Binder design against an E. coli substrate-binding domain protein, round by round

The target is a substrate-binding domain-containing protein from Escherichia coli (the chain shown may be one domain of it), and the binder is a 65-residue minibinder.

Target sequence: MPFEVHMQRTAVKAAKEMGVKLQVLDGQGSSPKQVADLENAITRGAQGFIVSPNDVNAVSSAIDEIQDTKLPVVTLDRSVESKKKVPHFGANNYKGGQAIGDFVKTKFPNGAEIIL

Starting binder, the first parent sequence: QDITFVFSSKSKNPKAVVKVIATVAPLTFNDSEEEIKEVLKQILEQSGDDDEKIVDEIIELIEKQ

Every structure and every outcome below is a structure prediction model's opinion of the interface, not something measured at the bench.

1. Round 1 makes the edit Q46H. Gln46 sits on the binder's second helix and packs against the target's Ile100. If you make Q46H in this binder, predicted binding to the target stays put, so the parent sequence is unchanged. In the model, His46 has no lasting contact with the target, and the whole binder settles a little differently. Losing one contact at the edge may simply cost little.

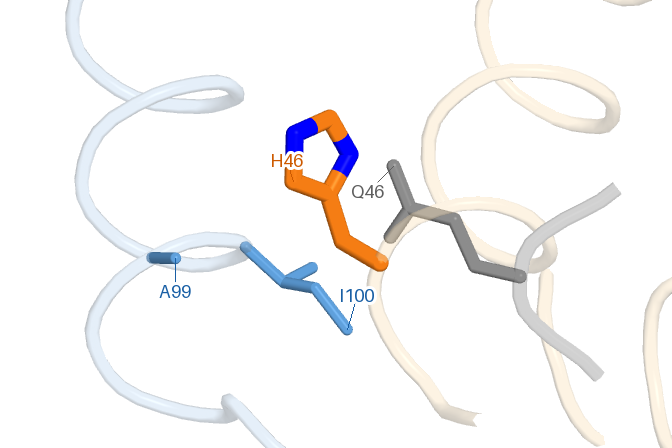
Q46H in close-up, with the old side chain in gray, the new one in orange and the target's Ala99 and Ile100 in blue. Each close-up shows one of several predicted models, with close polar atoms joined by dashes; only those that persist from model to model count as bonds in the text.

2. Round 2 makes the edit V39I. Val39, also on the second helix, packs on the target's Phe108. Binding verdict, V39I in the binder: steady, as predicted, and the parent sequence stays as it was. Ile39 is the bulkier side chain, yet it shows no lasting target contact. Extra greasy bulk probably helps only where there is a surface for it to cover.

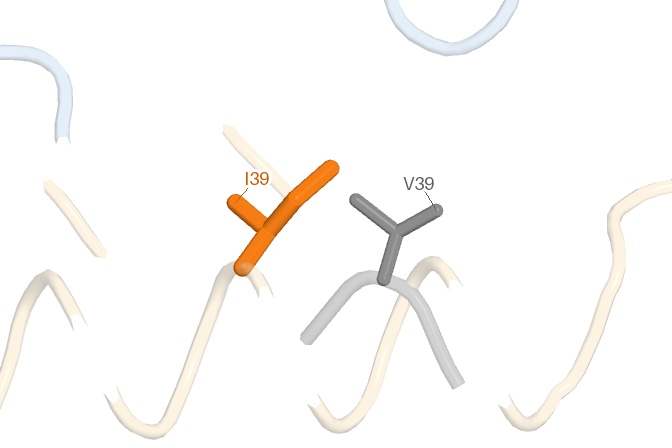
V39I in close-up, where no target residue is close enough to be drawn.

3. Round 3 makes I3V + S11E + I58Y. On the first strand, Ile3 packs on the target's Gln8 and Asp26 and pairs backbone to backbone with Ser52. Ser11, in a loop, grazes the target's Val20, and Ile58, on the third helix, packs on Met18. The I3V + S11E + I58Y variant is predicted to keep the affinity of the parent sequence, which is not replaced. Val3 keeps only the Ser52 pairing, while Glu11 and Tyr58 hold nothing steadily. The pose also shifts: binder Phe7 reaches Ile50 and Ser8 pairs with Lys21, but Thr4 and Val6 lose packing on Leu25. Those gains and losses may roughly cancel.

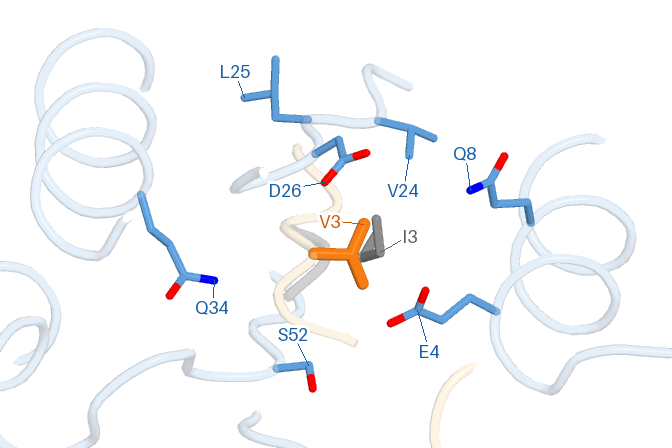
I3V in close-up, with the target's Glu4, Gln8, Val24, Leu25, Asp26, Gln34 and Ser52.

4. Round 4 goes back to the same parent and makes Q1M + I21V + F29Y. Gln1 makes a backbone H-bond to the target's Ser52. Ile21, on the first helix, packs on Ala11, Ala15, Met18, Leu22 and Ile50, and Phe29, in the loop after that helix, packs on Thr10 and Phe108. If you make Q1M + I21V + F29Y in this binder, predicted binding stays put, and the parent sequence stands. The pose shifts here too. Met1 adds packing on Glu4 and Ser52, Val21 now meets Gly48, Ile50 and Pro72, and Tyr29 lands by Leu76, Phe89 and Gly90 with an H-bond to Asp77. The contacts don't show why these new partners bring no net gain.

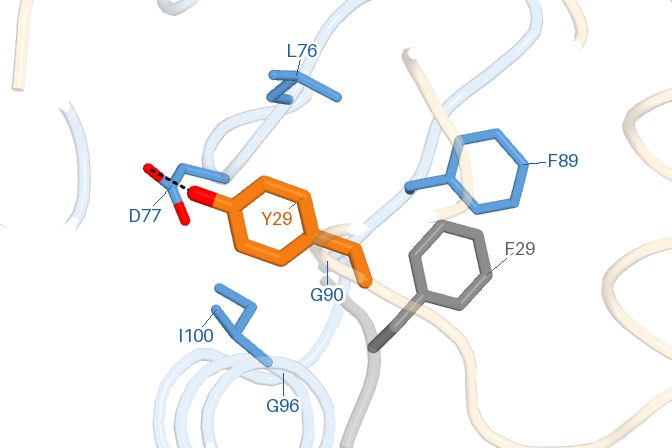
F29Y in close-up, with the target's Leu76, Asp77, Phe89, Gly90, Gly96 and Ile100.

5. Round 5 makes S8E + S11K + T23I. Ser8, at the end of the first strand, brushes the target's Arg44, Gly45, Ala46 and Gln47. Ser11 grazes Val20, and Thr23, on the first helix, grazes Phe89 and Tyr94. Binding verdict, S8E + S11K + T23I in the binder: improved, by prediction, and all three edits are carried forward. Glu8 pairs through its backbone with Lys21, Lys11 has no steady contact, and Ile23 packs on Ala14. The pose shifts, but rounds 3 and 4 moved much the same strand contacts without a gain, so the shift alone is a poor explanation. Greasy Ile23 against Ala14 is one plausible contributor, though nothing here separates the three edits.

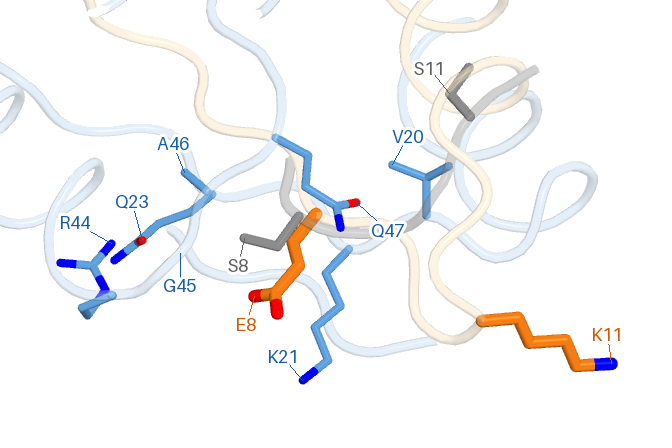
S8E and S11K in close-up, with the target's Val20, Lys21, Gln23, Arg44, Gly45, Ala46 and Gln47.

6. Round 6 makes the edit L27V. Leu27, near the end of the first helix, packs on the target's Met7 and Thr10. The L27V variant is predicted to gain affinity for the target, and Val27 joins the parent sequence. Val27 keeps both neighbors and adds His6. The likely reading is that a smaller hydrophobic side chain fits this surface better, and since the edit was made alone, the predicted gain belongs to it.

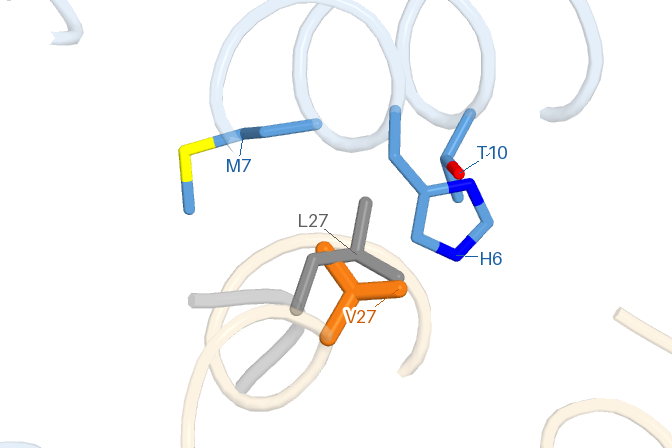
L27V in close-up, with the target's His6, Met7 and Thr10.

7. Round 7 makes the edit V6A. Val6, mid-strand, pairs backbone to backbone with the target's Gln23 and packs on Ala41 and Phe49. If you make V6A in this binder, predicted binding stays put, so Val6 remains in the parent sequence. Ala6 keeps the Gln23 pairing and the Phe49 contact but gives up Ala41. Nearby, Thr4 swaps its H-bond to Gln34 for packing on Leu25. The backbone pairing survives the smaller side chain, which may be why so little changes.

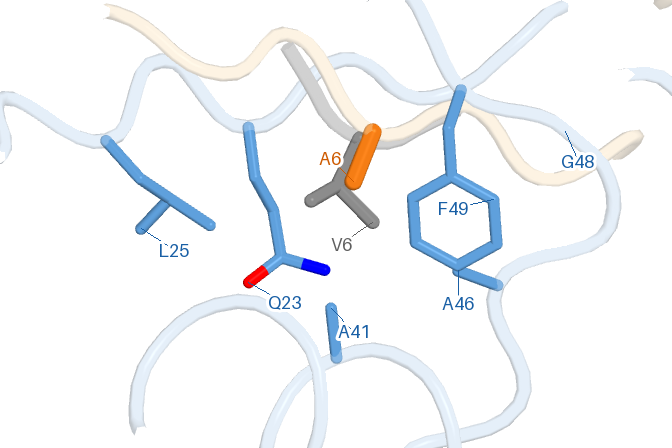
V6A in close-up, with the target's Gln23, Leu25, Ala41, Ala46, Gly48 and Phe49.

8. Round 8 makes V6L + V39A + Q65N. Val6 has the contacts just described. Val39 now packs on the target's Pro87 and Phe89, and Gln65, near the binder's C-terminus, grazes Thr10 and Lys13. Binding verdict, V6L + V39A + Q65N in the binder: worsened, by prediction, and none of the three is kept. Leu6 actually gains packing on Gln23 and Leu25, while Ala39 loses Pro87 and Asn65 touches nothing steadily. Binder Gln46 also loses its H-bond to Gln67. The shorter side chain at 39 may be part of the cost, but the edits came as a set.

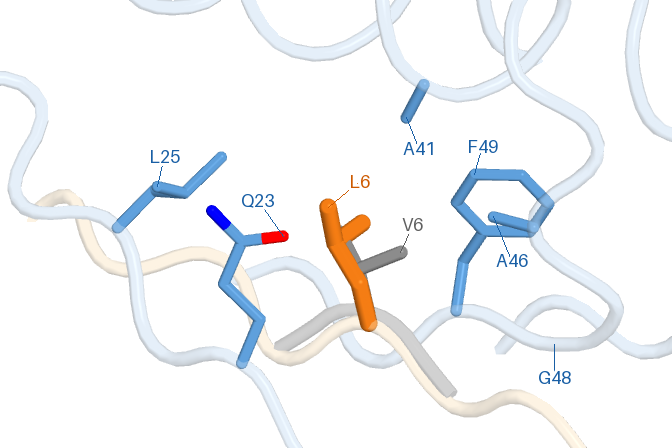
V6L in close-up, with the target's Gln23, Leu25, Ala41, Ala46, Gly48 and Phe49.

9. Round 9 makes the edit T4I. Thr4, on the first strand, pairs backbone to backbone with the target's Leu25 and makes an H-bond to Gln34. The T4I variant is predicted to keep the affinity of the parent sequence, which still carries Thr4. Ile4 holds the Leu25 pairing, drops the H-bond and packs on Leu25, Gln34, Leu38 and Val51. A polar contact has been traded for hydrophobic ones, plausibly at about even value.

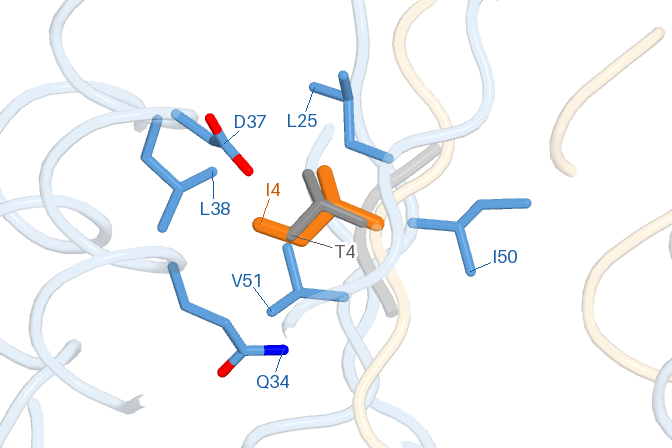
T4I in close-up, with the target's Leu25, Gln34, Asp37, Leu38, Ile50 and Val51.

10. Round 10 makes D2N + F29Y + I43F. Asp2 lies near the like-charged Asp26 of the target, pairs with Gly27 through its backbone, packs on Gly27 and Asn54, and H-bonds to the backbone of Gly29. Phe29 packs on Leu76, Phe89 and Gly90, and Ile43, on the second helix, on Val74 and Pro87. If you make D2N + F29Y + I43F in this binder, predicted binding goes down, and the parent sequence is untouched. Asn2 keeps its pairing and gains H-bonds, and Phe43 adds Pro72, but Tyr29 leaves its old neighbors for Phe3. That move may be the weak point, though the set doesn't isolate it.

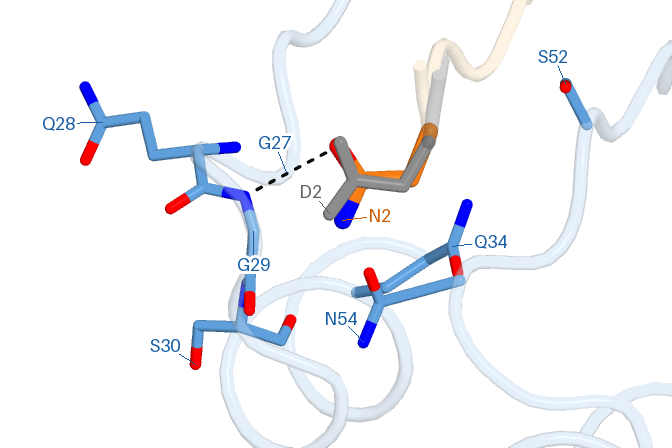
D2N in close-up, as made in round 10, with the target's Gly27, Gln28, Gly29, Ser30, Gln34, Ser52 and Asn54.

11. Round 11 makes D2N + V20L + V39I. Asp2 and Val39 have the contacts already given, and binder Val20, on the first helix, packs on the target's Ala14, Ala15, Met18 and Val20. Binding verdict, D2N + V20L + V39I in the binder: much worsened, by prediction, and the parent sequence stays. Asn2 again gains H-bonds, Leu20 keeps the same neighbors, and Ile39 loses Pro87 while holding Phe89. Glu8 even forms a salt bridge with Arg44. These contacts don't account for so large a drop.

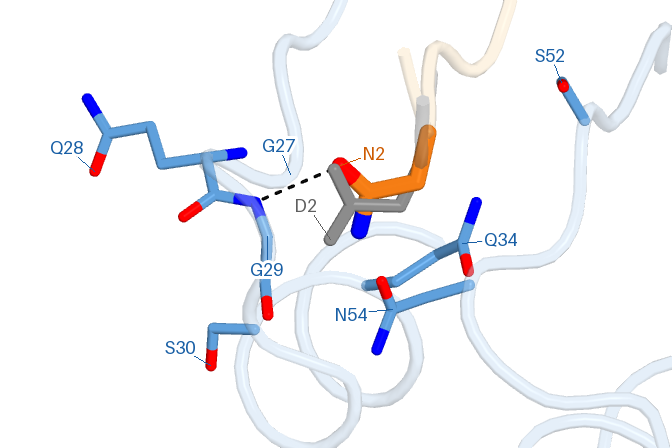
D2N in close-up, as made in round 11, with the target's Gly27, Gln28, Gly29, Ser30, Gln34, Ser52 and Asn54.

12. Round 12 makes the edit F7Q. Phe7, on the first strand, packs on the target's Val20, Leu22, Gly48 and Ile50 and pairs backbone to backbone with Gln47 and Gly48. The F7Q variant is predicted to lose a great deal of affinity for the target, and Phe7 stays in the parent sequence. The model no longer finds a placement it trusts, so there are no new contacts to read. A polar side chain is probably a poor match for this greasy patch.

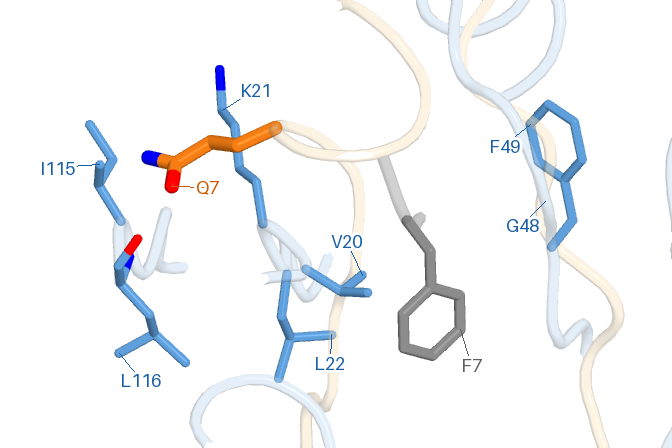
F7Q in close-up, laid onto the earlier design's pose, with the target's Val20, Lys21, Leu22, Gly48, Phe49, Ile115 and Leu116.

13. Round 13 makes T4I + V6A + L40I. Thr4 pairs with Leu25 and H-bonds to Gln34, Val6 pairs with Gln23 and packs on Ala41 and Phe49, and Leu40, on the second helix, has no steady target contact. If you make T4I + V6A + L40I in this binder, predicted binding goes up, and all three enter the parent sequence. Ile4 packs on Leu25, Gln34, Asp37, Leu38 and Val51, Ala6 keeps Gln23 and Phe49, and Ile40 still touches nothing steadily. T4I and V6A were each neutral alone, so the gain may come from the combination or from L40I; the contacts can't say which.

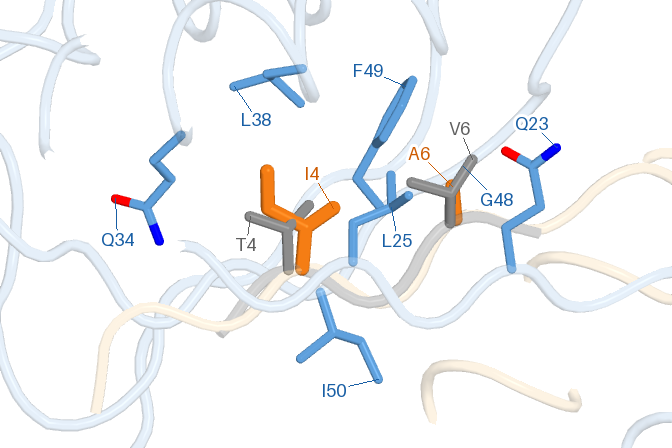
T4I and V6A in close-up, with the target's Gln23, Leu25, Gln34, Leu38, Gly48, Phe49 and Ile50.

14. Round 14 makes K10E + I23L + I43L. Lys10, in the loop after the strand, pairs through its backbone with the target's Gly19 and packs on Lys21. Ile23 grazes Thr10, Ala14 and Met18, and Ile43 packs on Val74 and Pro87. Binding verdict, K10E + I23L + I43L in the binder: worsened, by prediction, and nothing is carried forward. Glu10 loses the Gly19 pairing, Leu23 packs on Ala14, and Leu43 swaps Val74 for Pro72. The lost pairing may matter, but the three edits can't be told apart.

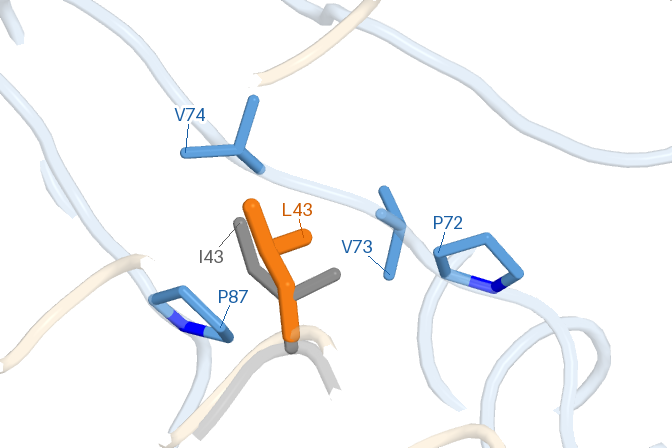
I43L in close-up, with the target's Pro72, Val73, Val74 and Pro87.

15. Round 15 makes Q1S + I3T + T28I. Gln1 packs on the target's Phe3, Ile3 packs on Val24 and pairs with Ser52, and Thr28, in the loop after the first helix, packs on Phe3 and His6. The Q1S + I3T + T28I variant is predicted to gain affinity for the target, and all three edits join the parent sequence. Ser1 moves to Glu4, and Thr3 keeps only the Ser52 pairing. Ile28 packs on Phe3, Met7 and Tyr94 and pairs with Lys95, while Asn30 next door now pairs with Asn93. The greasier side chain at 28 is a reasonable suspect, though not a proven one.

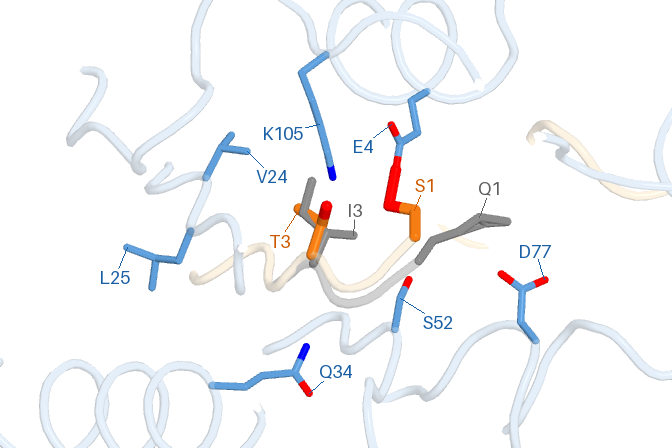
Q1S and I3T in close-up, with the target's Glu4, Val24, Leu25, Gln34, Ser52, Asp77 and Lys105.

16. Round 16 makes the edit D2N by itself. In this parent, Asp2 still sits near Asp26, pairs with Gly27 and H-bonds to the backbone of Gly29, and it also forms a salt bridge with the target's Lys105. If you make D2N in this binder, predicted binding stays put, and Asp2 remains. Asn2 pairs with Gly27 and Ser52 and H-bonds to the backbone of Gly27, Gln28 and Gly29, but has no salt bridge. Relief from Asp26 and loss of the Lys105 partner may offset each other.

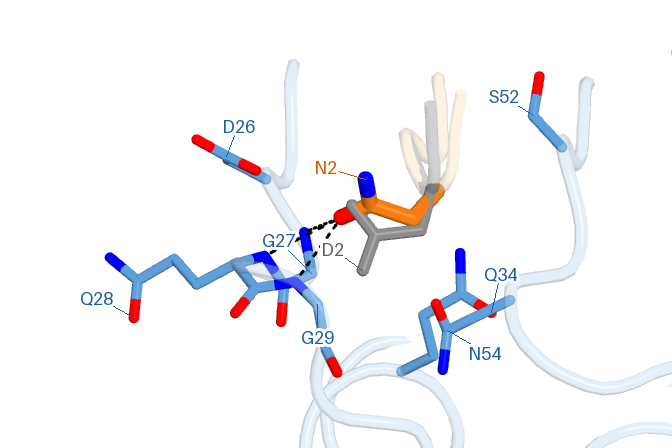
D2N in close-up, as made in round 16, with the target's Asp26, Gly27, Gln28, Gly29, Gln34, Ser52 and Asn54.

The overall best is therefore the parent sequence that came out of round 15, predicted to bind far better than the starting binder.

Final binder: SDTIFAFESKKKNPKAVVKVIAIVAPVIFNDSEEEIKEVIKQILEQSGDDDEKIVDEIIELIEKQ

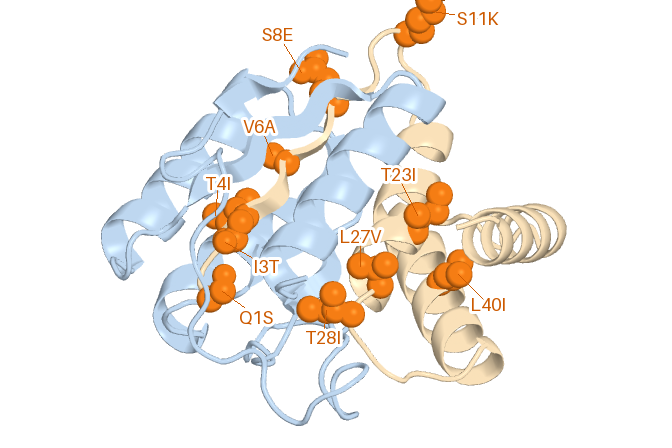
The whole final complex, with the target in pale blue, the binder in pale orange and the side chains that differ from the start as orange spheres.

So what does this target want from a binder? The predictions favor a first strand, binder residues 3 to 8, that pairs along the target's backbone, with Phe7 in the greasy patch of Val20, Leu22, Gly48 and Ile50. Keep that position aromatic and hydrophobic: Gln there is the clearest single-edit failure. Position 4 accepts Thr or Ile and position 6 accepts Val or Ala, with Ile4 and Ala6 favored together alongside L40I. Position 2 tolerates Asp or Asn.

On the first helix and the loop after it, the predictions favor modest hydrophobic side chains: Val27 on its own evidence, Ile23 and Ile28 only as members of successful sets. On the second helix, Val39 and Ile43 face Val74, Pro87 and Phe89. Ala39, Phe43 and Leu43 each appeared only in sets that lost ground, so leave those positions alone unless you can test them singly. The same caution applies to V20L, K10E and F29Y, although F29Y also appeared in one neutral set. Above all, avoid polar side chains in the Phe7 patch, and don't assume that more contacts mean better predicted binding, because several rounds here gained contacts and still went nowhere or lost ground.